Researcher: The target is UPF0301 protein BCF38_102472 from Jannaschia.

Target sequence: MTRIETSLSPLAGRLLVAMPSVTERAFRKSVALICAHSESGAMGLLINRPATNMTLRRLLSEGGMPPPQVAIGVPIHAGGPADIERRFILHSEDYDLPAHTLKVCDGIWLTPHEDVLIDIGRGRGPAQAFIAMGYCGWGPGQLEEEIAGGAWLTSPATPDMVFDLPSEDRWPNSMERMGIAPSSLSILSGHA

Starting minibinder: MGRYKFTKEEANKKLEKIEKNLEKGEFSEEAFVDLFIAYIFYDDEIVSKFYEKYIKIFNEKLR

The predicted pose of the binder on its target:
């Protein structure tokens, strides 16, 4: 009899929600989607860091790709501090680039290939899309230690959190859905 | 926090191990996750071809 054994529940398809005690500027009040997680590490994308000066036209131009043929607005965010020139597209399941697209969870797929940008510019892209520049990486045991140390709480990811909810609302809404008032966590730092 | 990236040498070692295990008929979700992370970290032709070969198997196992 063969059985699948895992030492830890996979965090892929879950959100990391930064606790108020996290003061590092890059991660203060951040929400990250974990796309991959193993004993060797994790990879994720920040979903509430809009790059307001970036456009699809500029991304295509910088990549040496044709300009957009349609007027399409798609959210563009800083996905994390690693490899900020890399492009990652979170998208709905109606789009698939064979050999590149990974299902992260129900309704949220990931394609780390710039051809999606060309398809979006031609009006042939996924129905919902989120473009991330760069990513967050965690080494062996690092994410687990950060969670145990109180830096993150986790919750299931949902397509509305990634594609629909305004990015400035994602952190407060995540805290509210978990029943945690941000001010109540700061009270725990008091001393006897 | 969130800044880790394993080296290309580490990525190549992971690829070699995955291929050797597959020759023995062994494939695990952890091994594929490592391959996916290597594919993300290193948009390299060899890693990409390896990823393309095995993503289908992994997606079928996840359903």

Modeller: All structures and binding changes here are computed predictions, not laboratory measurements.

Researcher: The first step is Phe32 to Tyr, in the binder's second helix, where Phe only grazes target Leu102. What is predicted for engagement?

Modeller: Probably stronger engagement, so this becomes the template, the design that further mutations build on. Tyr rests against Leu102, and binder Phe36 reaches target Pro112. A snugger fit may explain it.

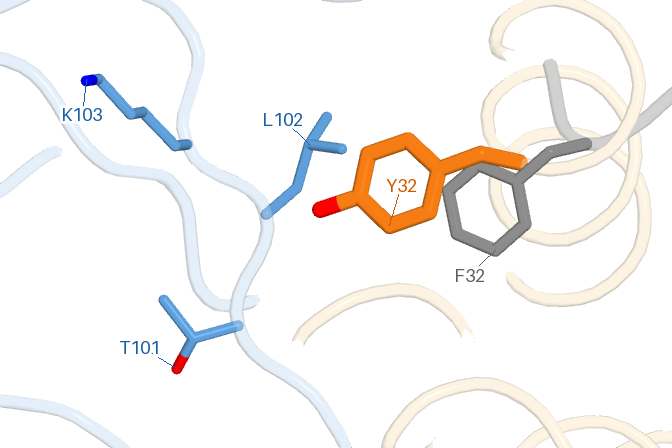
Phe32 to Tyr near target Leu102 and Lys103, with the old side chain gray, the new one orange and target residues blue. Dashes in these pictures mark polar contacts in a single prediction; the text follows the consensus of the predictions, so the two can differ.

Researcher: Glu29, in the same helix, has no lasting target contact. Would Glu29 to Ala bind better or worse?

Modeller: Neither; it is predicted to match the template, which stays. Ala makes no lasting contact either.

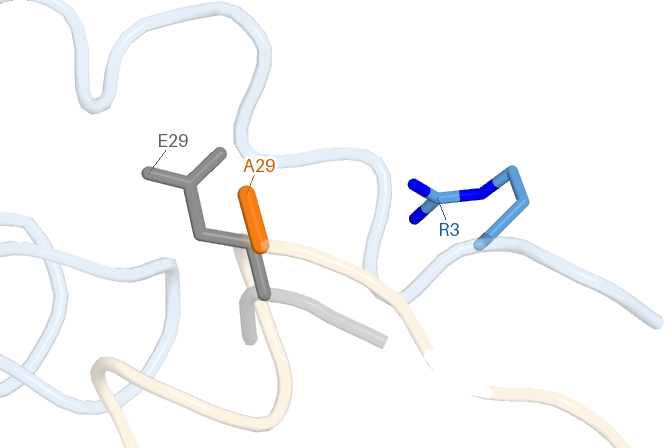
Glu29 to Ala, with the target's Arg3.

Researcher: Tyr4, in the binder's opening loop, lies against target Trp138 and Gly139 and hydrogen-bonds backbone to backbone with Gly137. How does Tyr4 to His affect affinity?

Modeller: No discernible effect is predicted, and Tyr stays. His keeps those contacts, suggesting that another flat ring can serve.

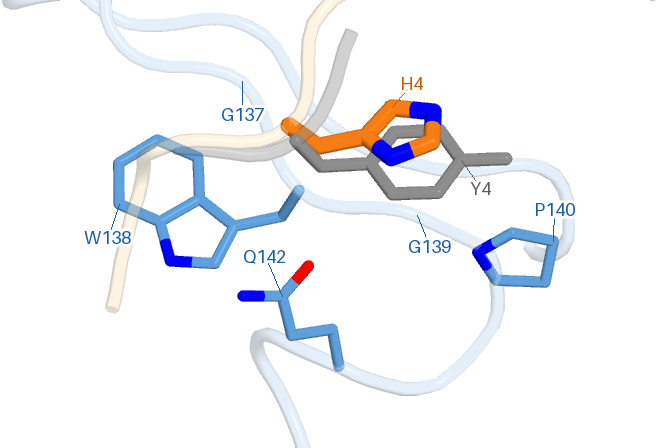
Tyr4 to His beside target Gly137, Trp138 and Gly139.

Researcher: Phe36, in the second helix, nestles among target Ala36, Leu102, Leu110 and Pro112. After Phe36 to Trp, how well does it bind?

Modeller: Probably less well, so Phe stays. Trp may be too bulky for this hydrophobic pocket, but the variant cannot be placed reliably, so its contacts are unknown.

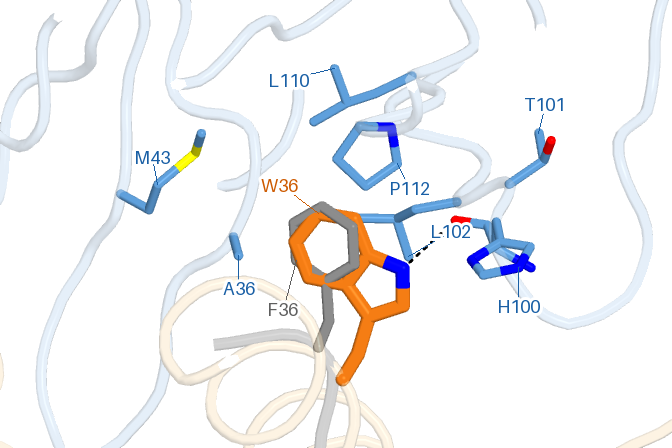
Phe36 to Trp among target Ala36, Leu102, Leu110 and Pro112.

Researcher: What would Tyr4 to Val do to engagement, replacing the ring against target Trp138 and Gly139?

Modeller: Probably weaken it, so Tyr remains. Val keeps the backbone bond but loses Gly139. A short, branched side chain likely covers this stretch less well than a ring.

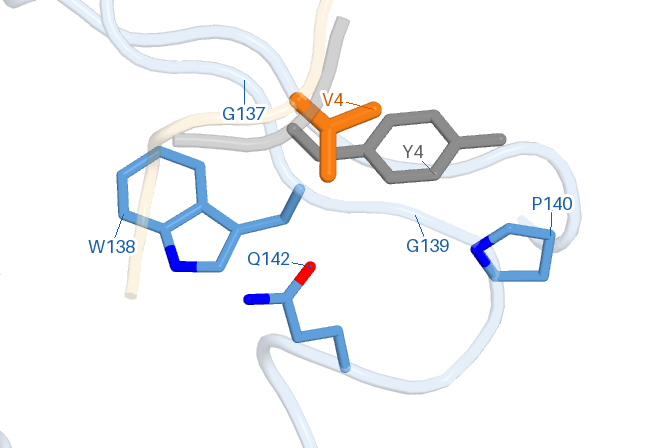
Tyr4 to Val beside target Gly137, Trp138 and Gly139.

Researcher: And Tyr4 to Phe, against those same residues: better or worse?

Modeller: Better, by prediction, and it becomes the template. Phe keeps Tyr's contacts and touches target Pro140, while binder Phe36 trades target Pro112 for Met43. The hydroxyl seems unnecessary, though the gain may partly reflect shifts elsewhere.

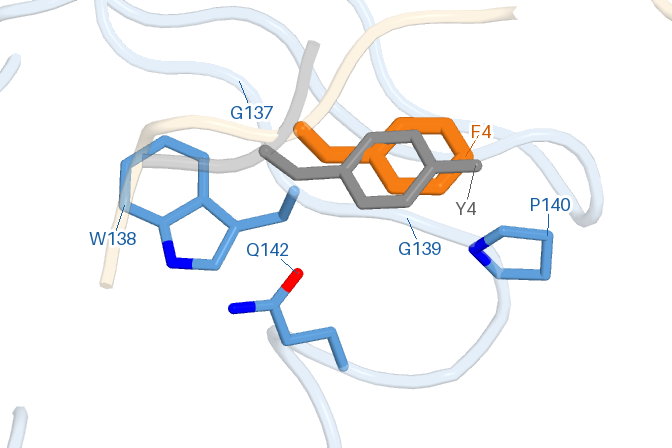
Tyr4 to Phe along target Gly137 to Pro140.

Researcher: Ile40, in the second helix, touches target Met43, Phe88 and Tyr135, and its backbone hydrogen-bonds to Arg86 and Tyr135. What does Ile40 to Val do to affinity?

Modeller: Predicted affinity increases, and Val is carried forward. It keeps the same partners, and binder Ile55 gains target His100. The smaller hydrophobic side chain may seat more easily, but the contacts don't establish that.

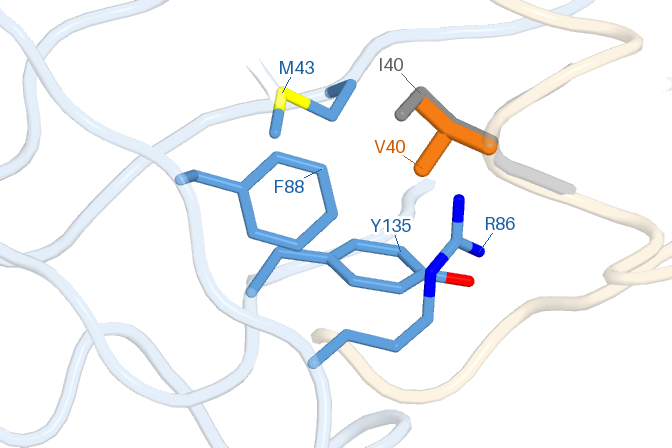
Ile40 to Val among target Met43, Arg86, Phe88 and Tyr135.

Researcher: In this template, Tyr32 touches target Leu102 and hydrogen-bonds to the backbone of Lys103. How well does it bind after Tyr32 to Phe?

Modeller: Probably far less well, so Tyr stays. Phe keeps Leu102 but lacks the hydrogen bond, and binder residues 36, 37 and 40 lose contacts. That wider shift may matter more than the bond itself.

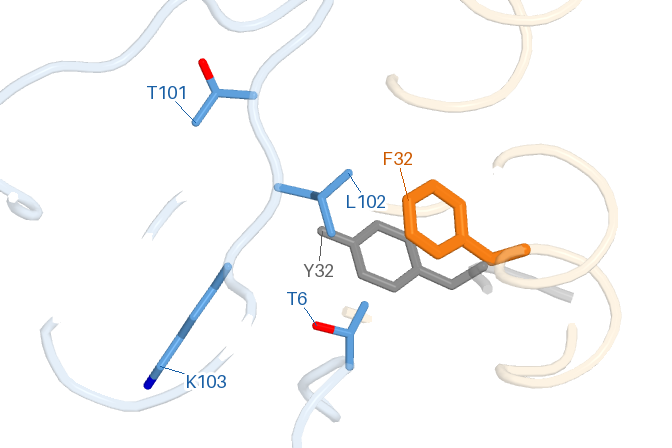
Tyr32 to Phe near target Leu102 and Lys103.

Researcher: Binder Arg3, in the opening loop, forms a salt bridge with target Glu24, touches Pro81 and pairs backbones with Gly137. What does Arg3 to Gln do to engagement?

Modeller: Probably nothing, and Arg stays. Gln loses only the salt bridge, which suggests that charge pair contributes little.

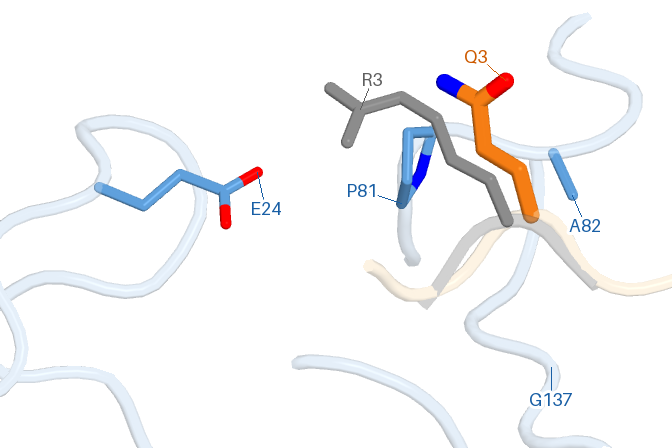
Arg3 to Gln near target Glu24, Pro81 and Gly137.

Researcher: Would Tyr32 to Arg bind better or worse, replacing the contacts with target Leu102 and Lys103?

Modeller: About the same is expected, so the template holds. Arg lies along Leu102 without bonding to Lys103, so that bond appears dispensable.

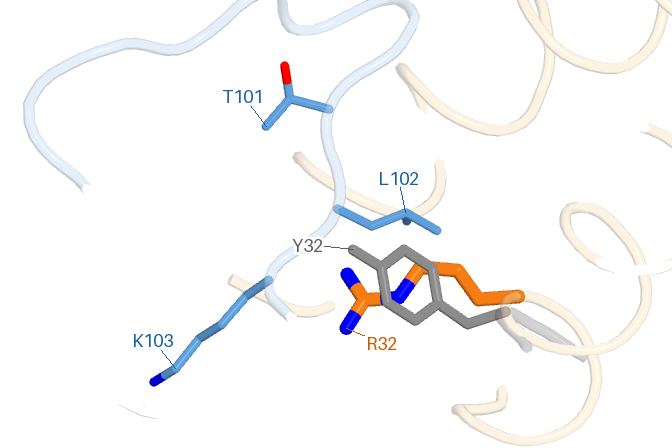
Tyr32 to Arg near target Leu102 and Lys103.

Researcher: Asp34, in the second helix, hydrogen-bonds to target Ser38 and Ser40. How does Asp34 to Gln affect affinity?

Modeller: Predicted affinity falls sharply, and Asp stays. Gln holds Ser40 but loses Ser38. A short carboxylate probably bridges the serines in a way the longer, neutral amide cannot.

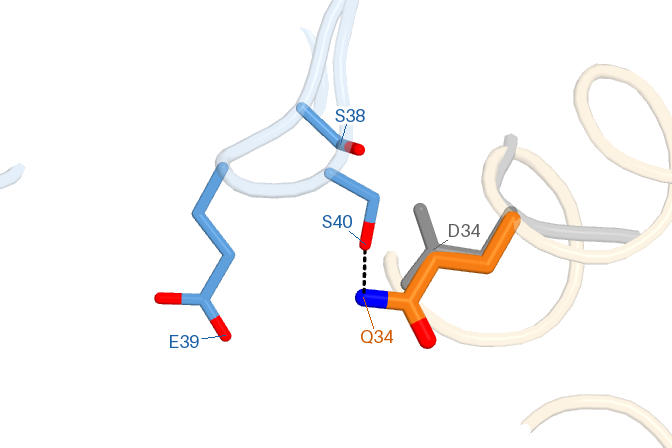
Asp34 to Gln beside target Ser38, Glu39 and Ser40.

Researcher: Ile37, a turn further along, touches target Ala36 and His37. After Ile37 to Leu, how well does it bind?

Modeller: Probably better, making this the template. Leu keeps Ala36 and exchanges His37 for Ser40, Gly41 and Ala42, while binder Phe41 regains target Met43. Branching farther from the backbone likely lets Leu fit against these small residues.

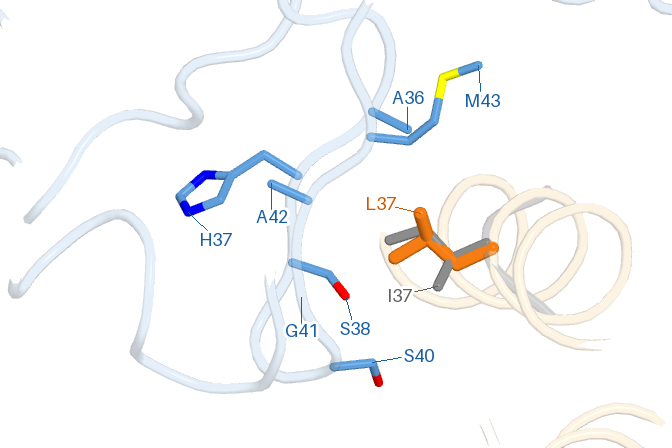
Ile37 to Leu near target Ala36, Ser40, Gly41 and Ala42.

Researcher: Phe36 now sits among target Ala36, Met43, Leu102 and Leu110. What is predicted for engagement with Phe36 to Trp on this template?

Modeller: Probably much weaker engagement, so Phe stays. Again the variant's placement is too uncertain to read contacts from, though crowding remains plausible.

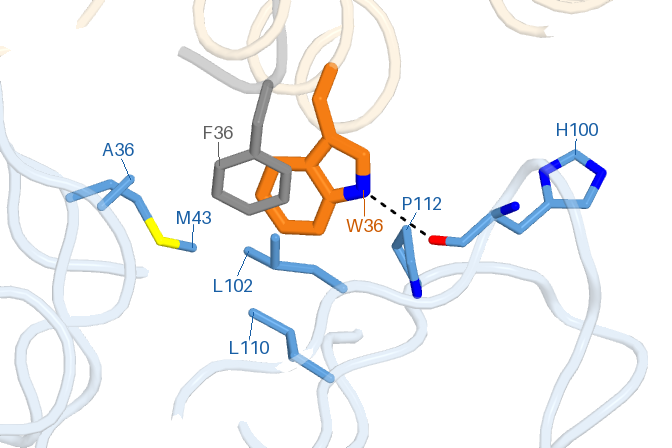
Phe36 to Trp among target Ala36, Met43, Leu102 and Leu110.

Researcher: Phe4 covers target Gly137 through Pro140. Would Phe4 to Tyr be better or worse?

Modeller: Neither, in the prediction, and Phe is retained. Tyr makes the same contacts. Phe's earlier advantage apparently depends on context, and the ring seems to be what counts.

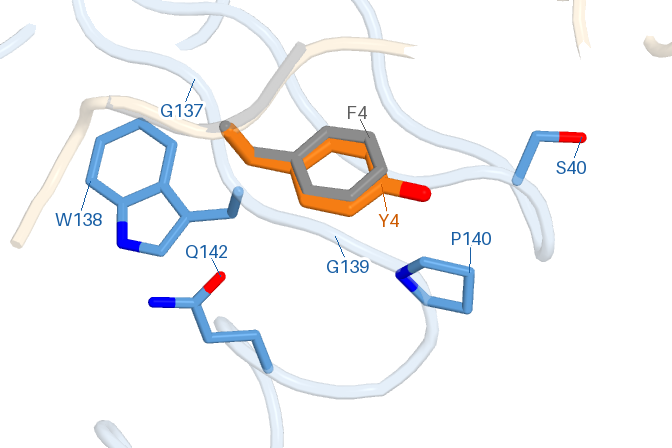
Phe4 to Tyr along target Gly137 to Pro140.

Researcher: Lys14, in the first helix, hydrogen-bonds to target Ser40. What is the effect of Lys14 to Leu on affinity?

Modeller: No discernible change is computed, so Lys stays. Leu merely brushes Ser40, implying that this bond adds little.

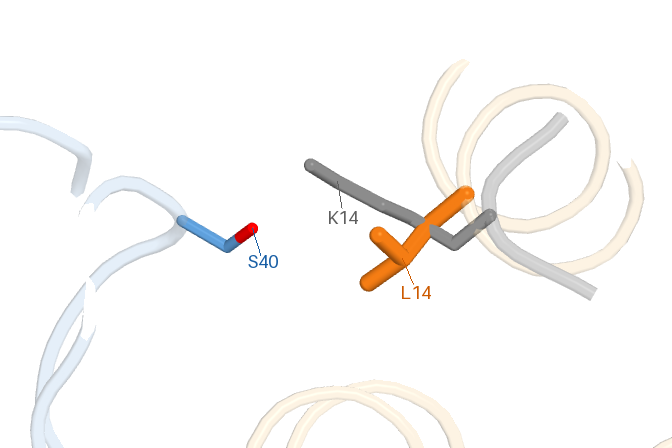
Lys14 to Leu beside target Ser40.

Researcher: How well does it bind after Tyr32 to Leu, again at target Leu102 and Lys103?

Modeller: Probably about as well as before, and Tyr stays. Leu keeps only Leu102, so neither ring nor hydroxyl seems required.

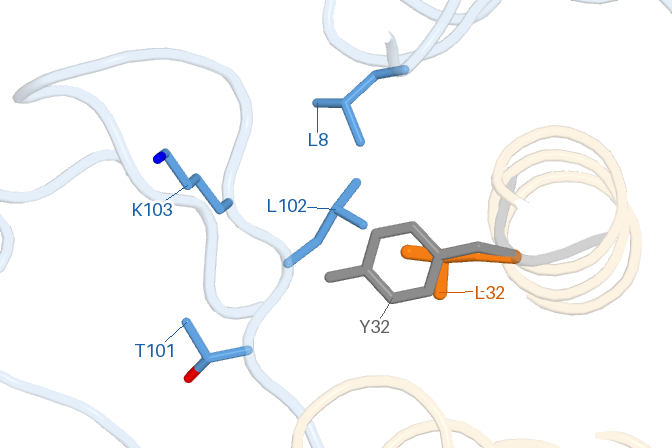
Tyr32 to Leu near target Leu102 and Lys103.

Researcher: Tyr51, in the third helix, leans on target His100 and hydrogen-bonds to its backbone. What follows for engagement from Tyr51 to Ala?

Modeller: Probably far weaker engagement, so Tyr is kept. Ala has no lasting target contact. Tyr likely anchors this helix to the target's loop, though the mutation cannot separate the ring's role from the hydroxyl's.

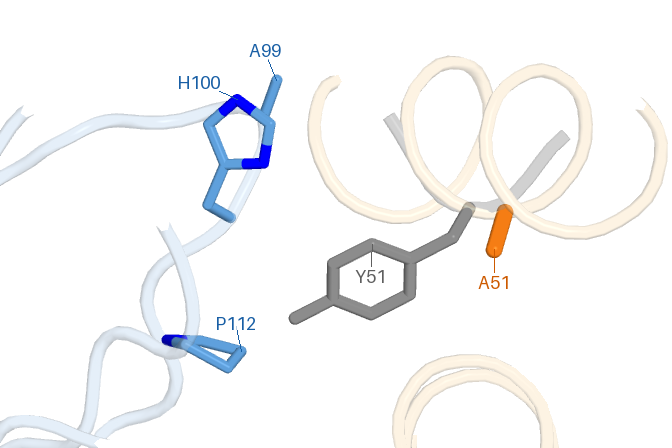
Tyr51 to Ala near target Ala99, His100 and Pro112.

Researcher: Would Tyr32 to Ala bind better or worse, replacing the side chain that meets target Leu102 and Lys103?

Modeller: It is predicted to bind about the same, and the template stands. Ala makes no lasting contact, so even touching Leu102 seems optional. The contacts leave unexplained why Phe alone fares poorly here.

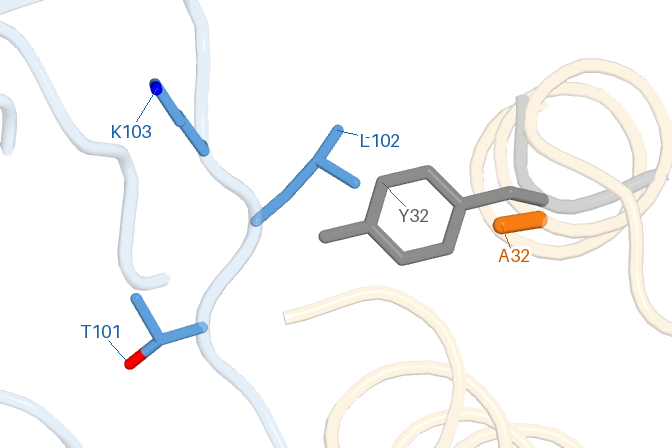
Tyr32 to Ala near target Leu102 and Lys103.

Researcher: Which design is best overall?

Modeller: The one combining Phe32 to Tyr, Tyr4 to Phe, Ile40 to Val and Ile37 to Leu. It is predicted to bind far better than the start, with a confidently modelled interface.

Final sequence: MGRFKFTKEEANKKLEKIEKNLEKGEFSEEAYVDLFLAYVFYDDEIVSKFYEKYIKIFNEKLR

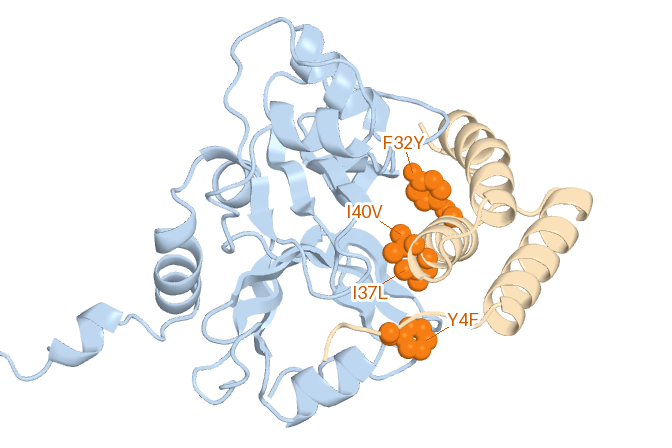
The final complex, with the target pale blue, the binder pale orange and side chains that differ from the start as orange spheres.

Researcher: What does this target want from a binder?

Modeller: The predictions favor well-fitted hydrophobic side chains on the second helix: Phe36 in the pocket by target Met43, Leu102 and Leu110, Leu37 against target Ser40 to Ala42, and Val40 by target Phe88 and Tyr135. They also favor Asp34 bridging the target's serines, Tyr51 on target His100, and a ring at binder position 4, whose backbone pairs with target Gly137.

Binder positions 3, 14 and 29 tolerate the substitutions tried, and position 32 accepts Tyr, Arg, Leu or Ala. The predictions argue against Val at 4, Phe at 32, Gln at 34, Trp at 36 and Ala at 51.